Target: ascorbate-specific PTS system EIIA component, from *Brachyspira*: MLKELIRNKIDIVDSVDNWEEAIKKGAELLIENKCIEPRYVDNIIKNIKESGPYIVLGDGMAMSHARPEDGVIKNGITLLKIKNGVDFDEKNKIFLLFTLAAENNDNHQELMEEIADLLNESEKIKRIMYDELTDLEIYDIILQ

Starting binder, a 112-residue nanobody numbered straight along the chain: EVQLVESGGGLVQAGGSLRLSCVASGINIKSDLMAWYRQPPGNERDWVATIFVPLINYADSVKGRFTVSRDNAKNTLYLQMNSLEPEDTATYYCWDDDNGIWGQGTLVTVSS

In silico complex, binder last:
């Protein structure tokens, strides 16, 4: 699921102005491909403002998501690499932002399991985060 | 039946410690994105911590005082709370993001 959905869904930028802009930027390809309604992004931002940055995983990574009922049209995932990072709070600077949209709980669980498997491949993550790579090179590493 | 059941809440004096448990049944929480939230009286639910293998992240207000752990053999998520402050008073909820379910909550009251 992950490997097919993330094809042509990897973007690389030098910087973003703030964490809200990072979330919007990370979701652009999902909106363009009609995977989510714009309100899905609004719901993610609202959830963080109200409850805190639940999407921040640590080690320079975050996974932007809300629930299927919050505006998902079809399954989708993106990866935004932010070379200079963006601060989500005083001690959480994010360099890799995944954005996840799942149609239902089963698809959500499947995508989460595949992402967890990827995150446990520490050498792949180090290459993605620290090496000077193109989007296609990052995609090839995820495929391995 | 699929459910999360929190326990371990109670009344404790400031500076004290409590350990909360979240026991899952009907699902396997291995590798799930799990979180602890808390709802202070009369307020909205606040995020406390997230665990997503191999990563754990904490809200600034609890970092260094609270520790999340998971025992996959017991299908249980834990929240160890040390150096408790009156501001930690809340109903604490366990959340399993992969299955989209909340526990019923366990009340923690920290007195001065």

Everything below, structures and outcomes alike, comes from a structure prediction model rather than from the bench, so real binding may look quite different.

### Mutant 1: position 53

The edit was Val53→Asp, in CDR2. It ranked level with the starting design, so the running best did not change. Val53 sat at the rim of the interface, only grazing Ala116 and Asn120 on the target, and Asp53 grazed the same two residues. The binder's Trp47 lost its packing against target Tyr54, with no visible cost in rank. A side chain with so little contact probably has little to lose, even when a greasy group is swapped for a charged one.

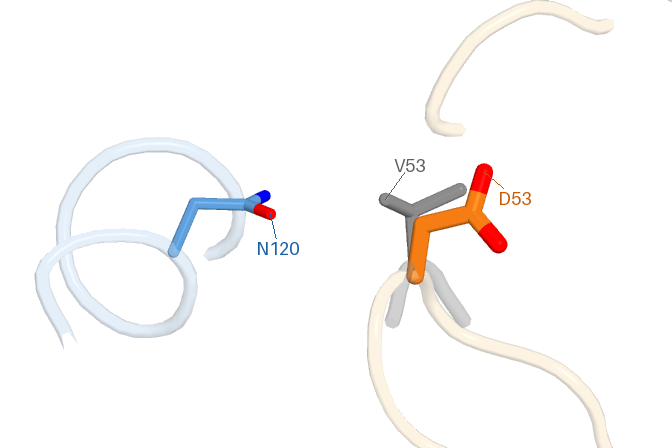
Close-up of Val53→Asp beside target Asn120, with the old side chain in gray, the new one in orange and the target's residues in blue. The close-ups each come from a single predicted structure, whose polar contacts are dashed; the text counts only contacts that most of the models share.

### Mutant 2: positions 55, 97 and 99

Three edits came together: Leu55→Phe in CDR2, plus Asp97→Arg and Asn99→Gly in CDR3. The mutant ranked worse than the running best, which stayed as it was. Before, Asp97 hydrogen-bonded to His65 and His108 of the target, and its backbone bonded to Arg67. Arg97 kept a hydrogen bond to His65 and added one to that residue's backbone, but the links to His108 and Arg67 were gone. Phe55 left target Asp59 and Met61 for Met63, Met112, Ala116 and Leu119, while Gly99 made only a glancing contact with Arg67. The whole binder shifted, and Thr50 lost its hydrogen bond to the backbone of Tyr54. One likely factor is charge: an acid suits the neighborhood of target Arg67 better than a second arginine does. The three edits can't be separated, though.

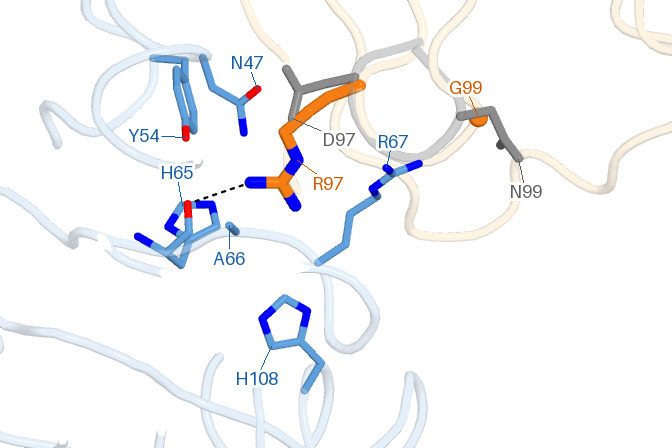
Close-up of Asp97→Arg and Asn99→Gly, with the old binder laid onto the new pose, near target Asn47, Tyr54, His65, Ala66, Arg67 and His108.

### Mutant 3: position 31

This was a single edit in CDR1, Ser31→Tyr. It ranked better and became the running best. Ser31 had no steady contact with the target, whereas Tyr31 packed against Glu113 on a target helix. Binder Asp60 also no longer sat close to the like-charged Glu90. The simplest reading is size: a tyrosine can reach a surface that a serine leaves uncovered. Since nothing else was edited, the gain belongs to this position, at least in this version of the binder.

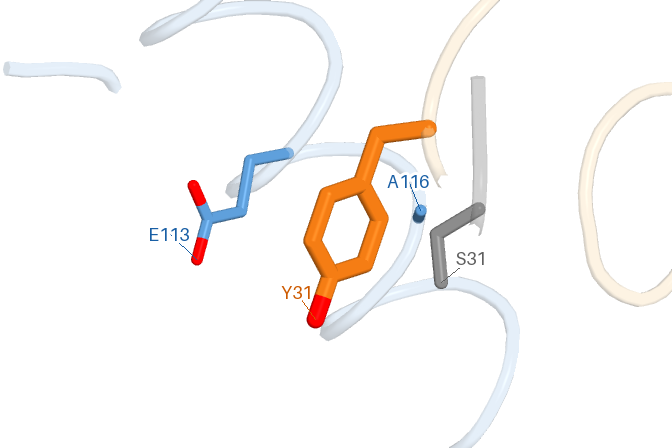
Close-up of Ser31→Tyr near target Glu113 and Ala116.

### Mutant 4: positions 33, 54 and 56

Leu33→Asn in CDR1 was combined with Pro54→Val and Ile56→Tyr in CDR2. The mutant ranked far worse, and the running best was kept. The model could not settle on a trustworthy placement, so there are no new contacts to read. Beforehand, Leu33 lay lightly among target Tyr54, Leu57, Met63, His65 and Met112, Pro54 packed on Leu119 and Asn120, and Ile56 brushed Leu57. Putting a polar asparagine in the mostly greasy surroundings of Leu33 is a plausible weak point, but the other two edits may share the blame.

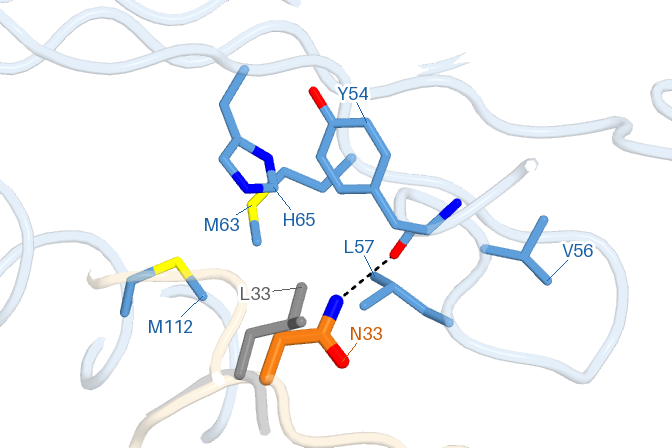
Close-up of Leu33→Asn near target Tyr54, Val56, Leu57, Met63, His65 and Met112.

### Mutant 5: positions 54, 56 and 98

Here Pro54→Asn and Ile56→Thr, both in CDR2, joined Asp98→Asn in CDR3. The mutant ranked better and took over as the running best, all three edits included. Asn54 gave up proline's packing and merely skimmed target Asn120. Thr56, in exchange, formed a backbone-to-backbone hydrogen bond with Leu57 where Ile56 had only brushed it. Asn98 kept everything Asp98 had, namely the backbone bond to Arg67 and the packing on His108 and Met112, and added a hydrogen bond to Gln109. Elsewhere, Asn57 picked up a hydrogen bond to target Asn92. The extra polar bonds probably outweighed the lost packing, but no single edit can claim the gain.

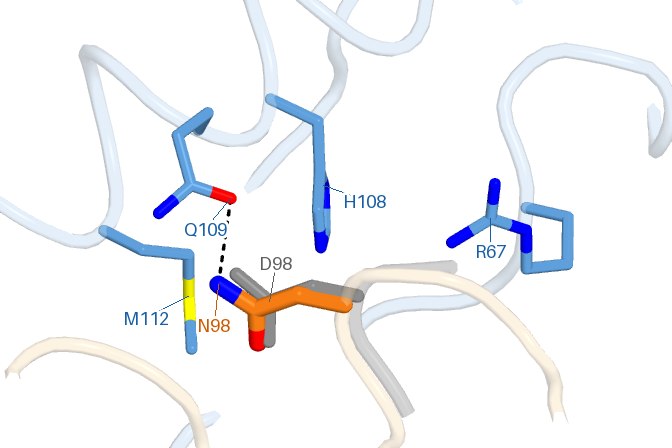
Close-up of Asp98→Asn near target Arg67, His108, Gln109 and Met112.

### Mutant 6: positions 33, 52 and 100

The edits were Leu33→Ala in CDR1, Phe52→Ile in CDR2 and Gly100→Asn in CDR3. This mutant ranked far worse, so the running best carried on unchanged. Phe52 had been the broadest greasy contact, covering target Leu57, Met63, Met112, Ile115, Ala116 and Leu119. Ile52 held only Leu57, Met112 and Ala116. Ala33 touched less than Leu33 had, and the binder moved, taking Asn100 from the edge of Arg67 to light contact with Asn47, Ser51, Gly52 and Pro53. Two smaller side chains probably left the greasy center underfilled, though Asn100 may have contributed too.

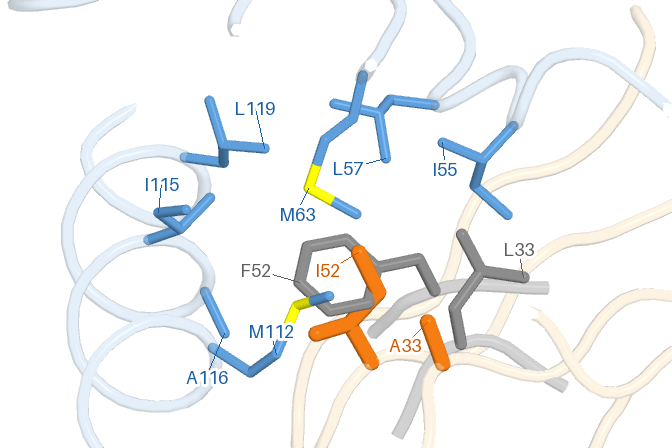
Close-up of Phe52→Ile and Leu33→Ala near target Ile55, Leu57, Met63, Met112, Ile115, Ala116 and Leu119.

### Mutant 7: positions 55, 56 and 98

Leu55→Lys and Thr56→Ile, in CDR2, were paired with Asn98→Lys in CDR3. The mutant ranked about even with the running best and did not replace it. Lys55 formed a salt bridge with target Asp59 and still packed on Leu57 and Met61, but no longer on Leu119. Ile56 lost the backbone bond to Leu57. Lys98 kept its bonds to Arg67 and Gln109 and its packing on His108, trading Met112 for Asn105. Opposite charges explain the new salt bridge well enough, and its benefit may have been offset by the losses around it.

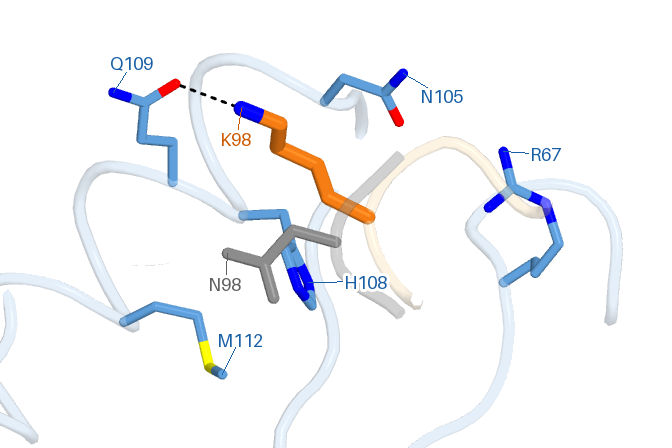
Close-up of Asn98→Lys near target Arg67, Asn105, His108, Gln109 and Met112.

### Mutant 8: positions 31, 55 and 57

This one carried Tyr31→Arg in CDR1 with Leu55→Ile and Asn57→Thr in CDR2. By the model it was far less likely to bind, and the running best stayed put. Arg31 did make a salt bridge with target Glu113, replacing tyrosine's packing on Glu113 and Ala116. The losses lay in CDR2. Ile55 let go of Leu57, Asp59 and Met61, moving to Leu119 and Asn120. Thr57 swapped asparagine's hydrogen bonds to Asn92 and the backbone of Val56 for one to the backbone of Leu57. Tyr37 and Thr50 also lost bonds to the target's backbone. Threonine, shorter and without an amide, probably can't replace Asn57's pair of bonds, but the edits weren't tested apart.

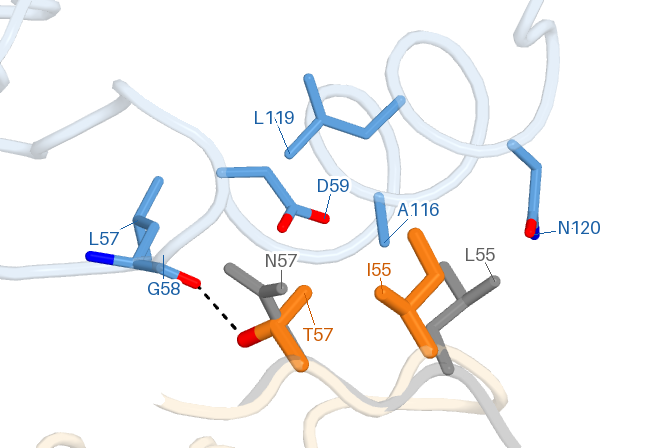
Close-up of Leu55→Ile and Asn57→Thr, with the old binder laid onto the new pose, near target Leu57, Gly58, Asp59, Ala116, Leu119 and Asn120.

### Mutant 9: positions 31, 33 and 52

Tyr31→Pro and Leu33→Ala in CDR1 came with Phe52→Leu in CDR2. The result ranked far worse and was not carried forward. Pro31 packed on target Gln109 instead of Glu113 and Ala116, and Ala33 kept only a faint touch on Met112. Leu52 held Met112 and Ala116 but lost phenylalanine's contacts with Leu57, Met63, Ile115 and Leu119. The binder shifted, and a new salt bridge between its Asp46 and target Lys91 didn't rescue it. Lost greasy bulk is again the likeliest reason, with Pro31 as a further suspect.

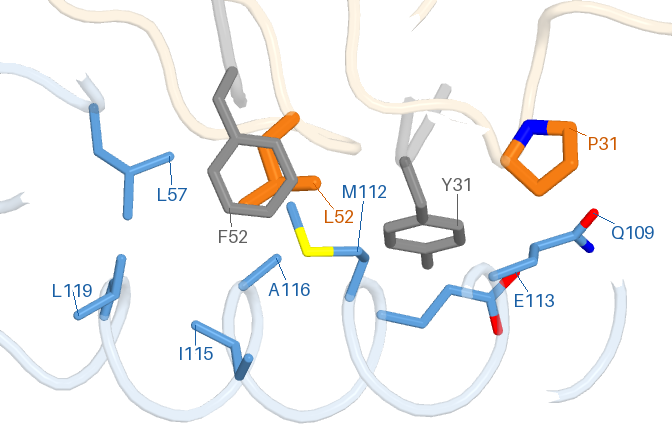
Close-up of Phe52→Leu and Tyr31→Pro near target Leu57, Gln109, Met112, Glu113, Ile115, Ala116 and Leu119.

### Mutant 10: positions 31, 53 and 56

The edits were Tyr31→Phe in CDR1, and Val53→Met and Thr56→Pro in CDR2. The mutant ranked far worse, leaving the running best in place. Phe31 still packed on target Glu113 and Ala116, and Met53 still packed on Ala116. Position 56 changed most: Pro56 only brushed Leu57, without the backbone-to-backbone bond. Proline lacks the backbone N–H that other residues can offer, and it stiffens a loop, which may be why Leu55 also lost Asp59 and Met61. Losing the bond can't be the full story, since Ile56 lost it too in a mutant that held level.

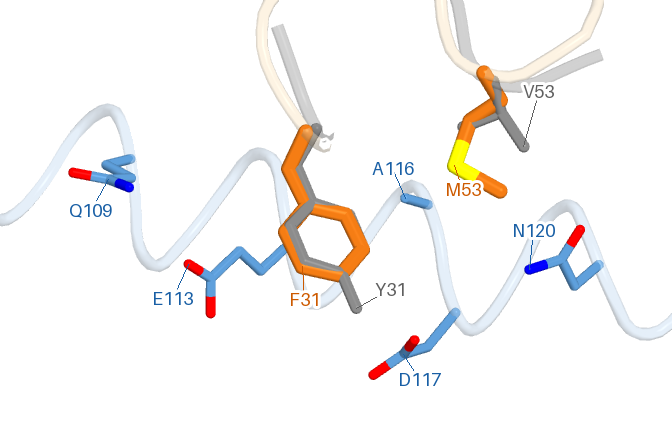
Close-up of Tyr31→Phe and Val53→Met near target Gln109, Glu113, Ala116, Asp117 and Asn120.

### Mutant 11: position 57

Asn57→Phe, in CDR2, was tried alone. It ranked far worse, and the running best remained. Asn57 had hydrogen-bonded to target Asn92 and to the backbone of Val56, while also packing on Val56. Phe57 packed on Leu57 and Gly58 instead, and the binder shifted, costing Tyr37 its contacts with Ser51. A phenylalanine side chain can't form asparagine's hydrogen bonds, and it is much larger. With no other edit present, the drop can be pinned on this position.

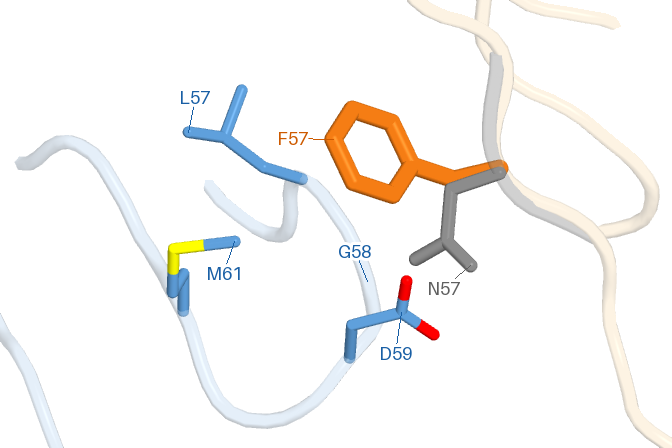
Close-up of Asn57→Phe, with the old binder laid onto the new pose, near target Leu57, Gly58, Asp59 and Met61.

### Mutant 12: positions 53, 56 and 100

Val53→Ala and Thr56→Ser in CDR2 were joined by Gly100→Asp in CDR3. The mutant ranked better and became the new running best with all three edits. Ala53 still packed on target Ala116, and Ser56 kept the backbone bond to Leu57. Asp100 packed on Arg67, which Gly100 had barely met. Tyr31 lost Ala116 but held Glu113. An acid beside target Arg67 is a sensible charge match and the clearest new contact at the edited positions, though the credit can't be divided.

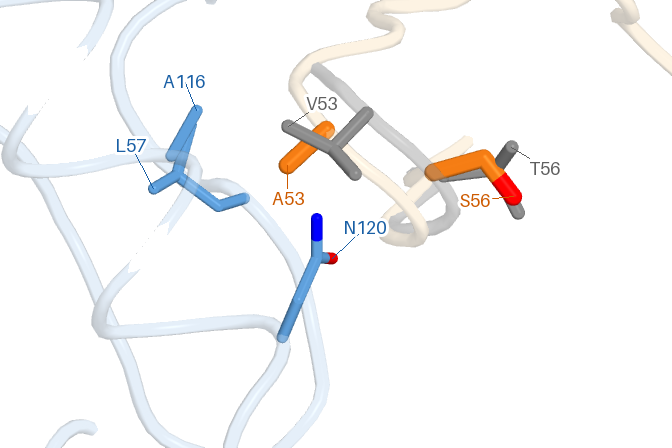
Close-up of Val53→Ala and Thr56→Ser near target Leu57, Ala116 and Asn120.

### Mutant 13: position 55

The only edit was Leu55→Tyr, in CDR2. It ranked on a par with the running best, which was retained. Tyr55 kept leucine's packing on target Leu57, Asp59 and Met61, then added Leu119, both by packing and by a hydrogen bond to its backbone. Tyrosine is big and partly polar, so those additions make sense. Why they brought no gain in rank isn't clear from the contacts.

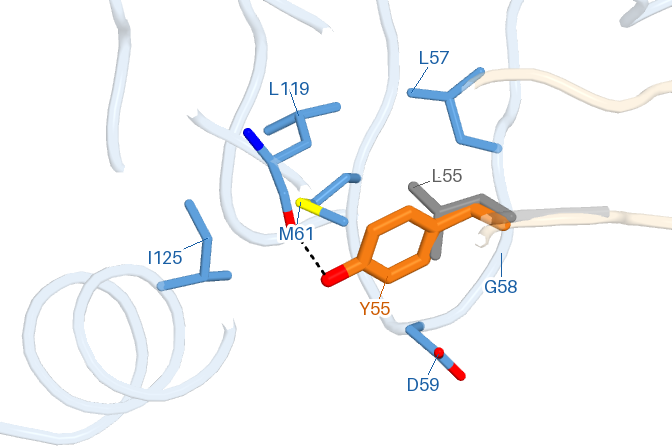
Close-up of Leu55→Tyr near target Leu57, Gly58, Asp59, Met61, Leu119 and Ile125.

### Mutant 14: positions 33, 54 and 99

Leu33→Trp in CDR1, Asn54→Thr in CDR2 and Asn99→Tyr in CDR3 went in together. The mutant ranked far worse and was dropped. On paper it gained contacts: Trp33 packed on target Ile55, Leu57, Met63, His65 and Met112, Thr54 kept the hydrogen bond to Asn120, and Tyr99 gained one to Gln109. But Ser56 lost its backbone bond to Leu57, and Tyr37 its bond to the backbone of Ser51. Tryptophan is far bulkier than leucine and may have pushed neighbors out of place, though Tyr99 is a large addition as well.

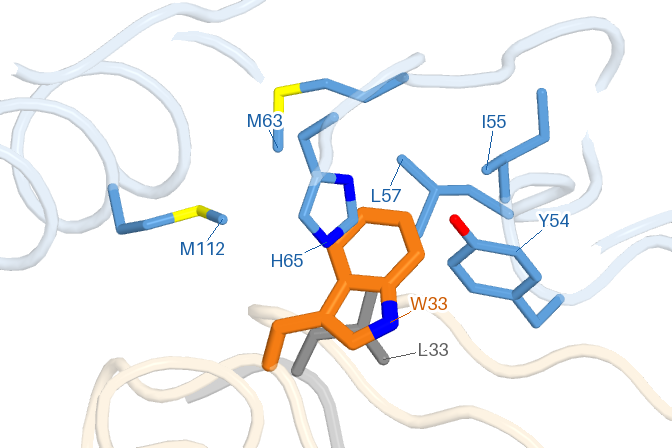
Close-up of Leu33→Trp near target Tyr54, Ile55, Leu57, Met63, His65 and Met112.

### Mutant 15: position 31

Tyr31→Ser, alone in CDR1, undid the earlier edit there. It ranked about the same as the running best, which was kept with Tyr31. Both side chains packed on target Glu113, which fits the even result. Tyrosine's advantage in the starting design had apparently faded once the other edits were in place.

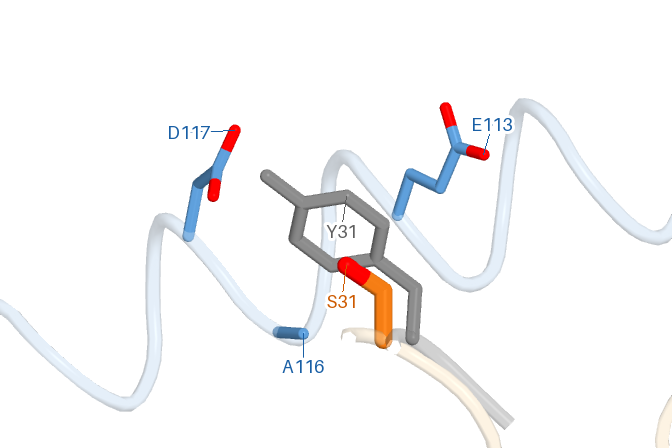
Close-up of Tyr31→Ser near target Glu113, Ala116 and Asp117.

### The design that came out on top

The best design overall was mutant 12, which ranked far better than the start. It carries Ser31→Tyr, Val53→Ala, Pro54→Asn, Ile56→Ser, Asp98→Asn and Gly100→Asp.

Final binder: EVQLVESGGGLVQAGGSLRLSCVASGINIKYDLMAWYRQPPGNERDWVATIFANLSNYADSVKGRFTVSRDNAKNTLYLQMNSLEPEDTATYYCWDDNNDIWGQGTLVTVSS

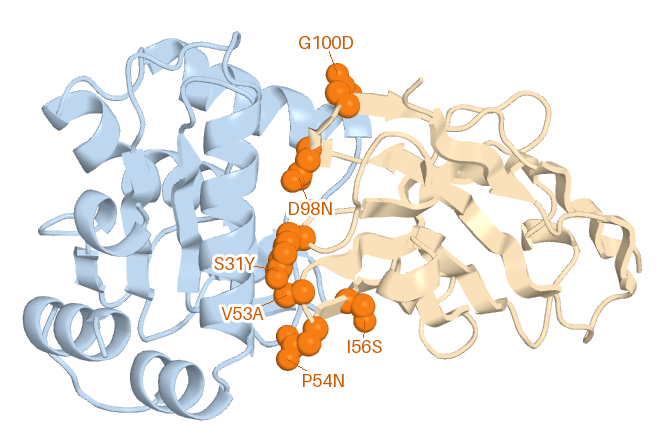
The whole final complex, with the target in pale blue, the binder in pale orange and the side chains that differ from the start as orange spheres.

### What this target wants from a binder

The predictions favor a greasy anchor at Phe52, set against target Leu57, Met63, Met112, Ile115, Ala116 and Leu119, with Leu33 beside it. Smaller residues at 52, and alanine, asparagine or tryptophan at 33, appeared only in mutants that ranked far worse, always alongside other edits. Asn57 has the firmest case: phenylalanine alone was heavily penalized there, so a small polar side chain that can bond to Asn92 and the backbone of Val56 looks best.

At 56, serine or threonine fits the backbone bond to target Leu57, and proline is best avoided. Around target Arg67, the model favors acids at 97 and 100 and asparagine at 98, although lysine at 98 was tolerated in a mixed mutant. Position 55 is forgiving: tyrosine matched leucine there. Position 53 needs little, and a small residue will do. Tyrosine at 31 helped early but later proved no better than serine, so it's a reasonable choice rather than a requirement.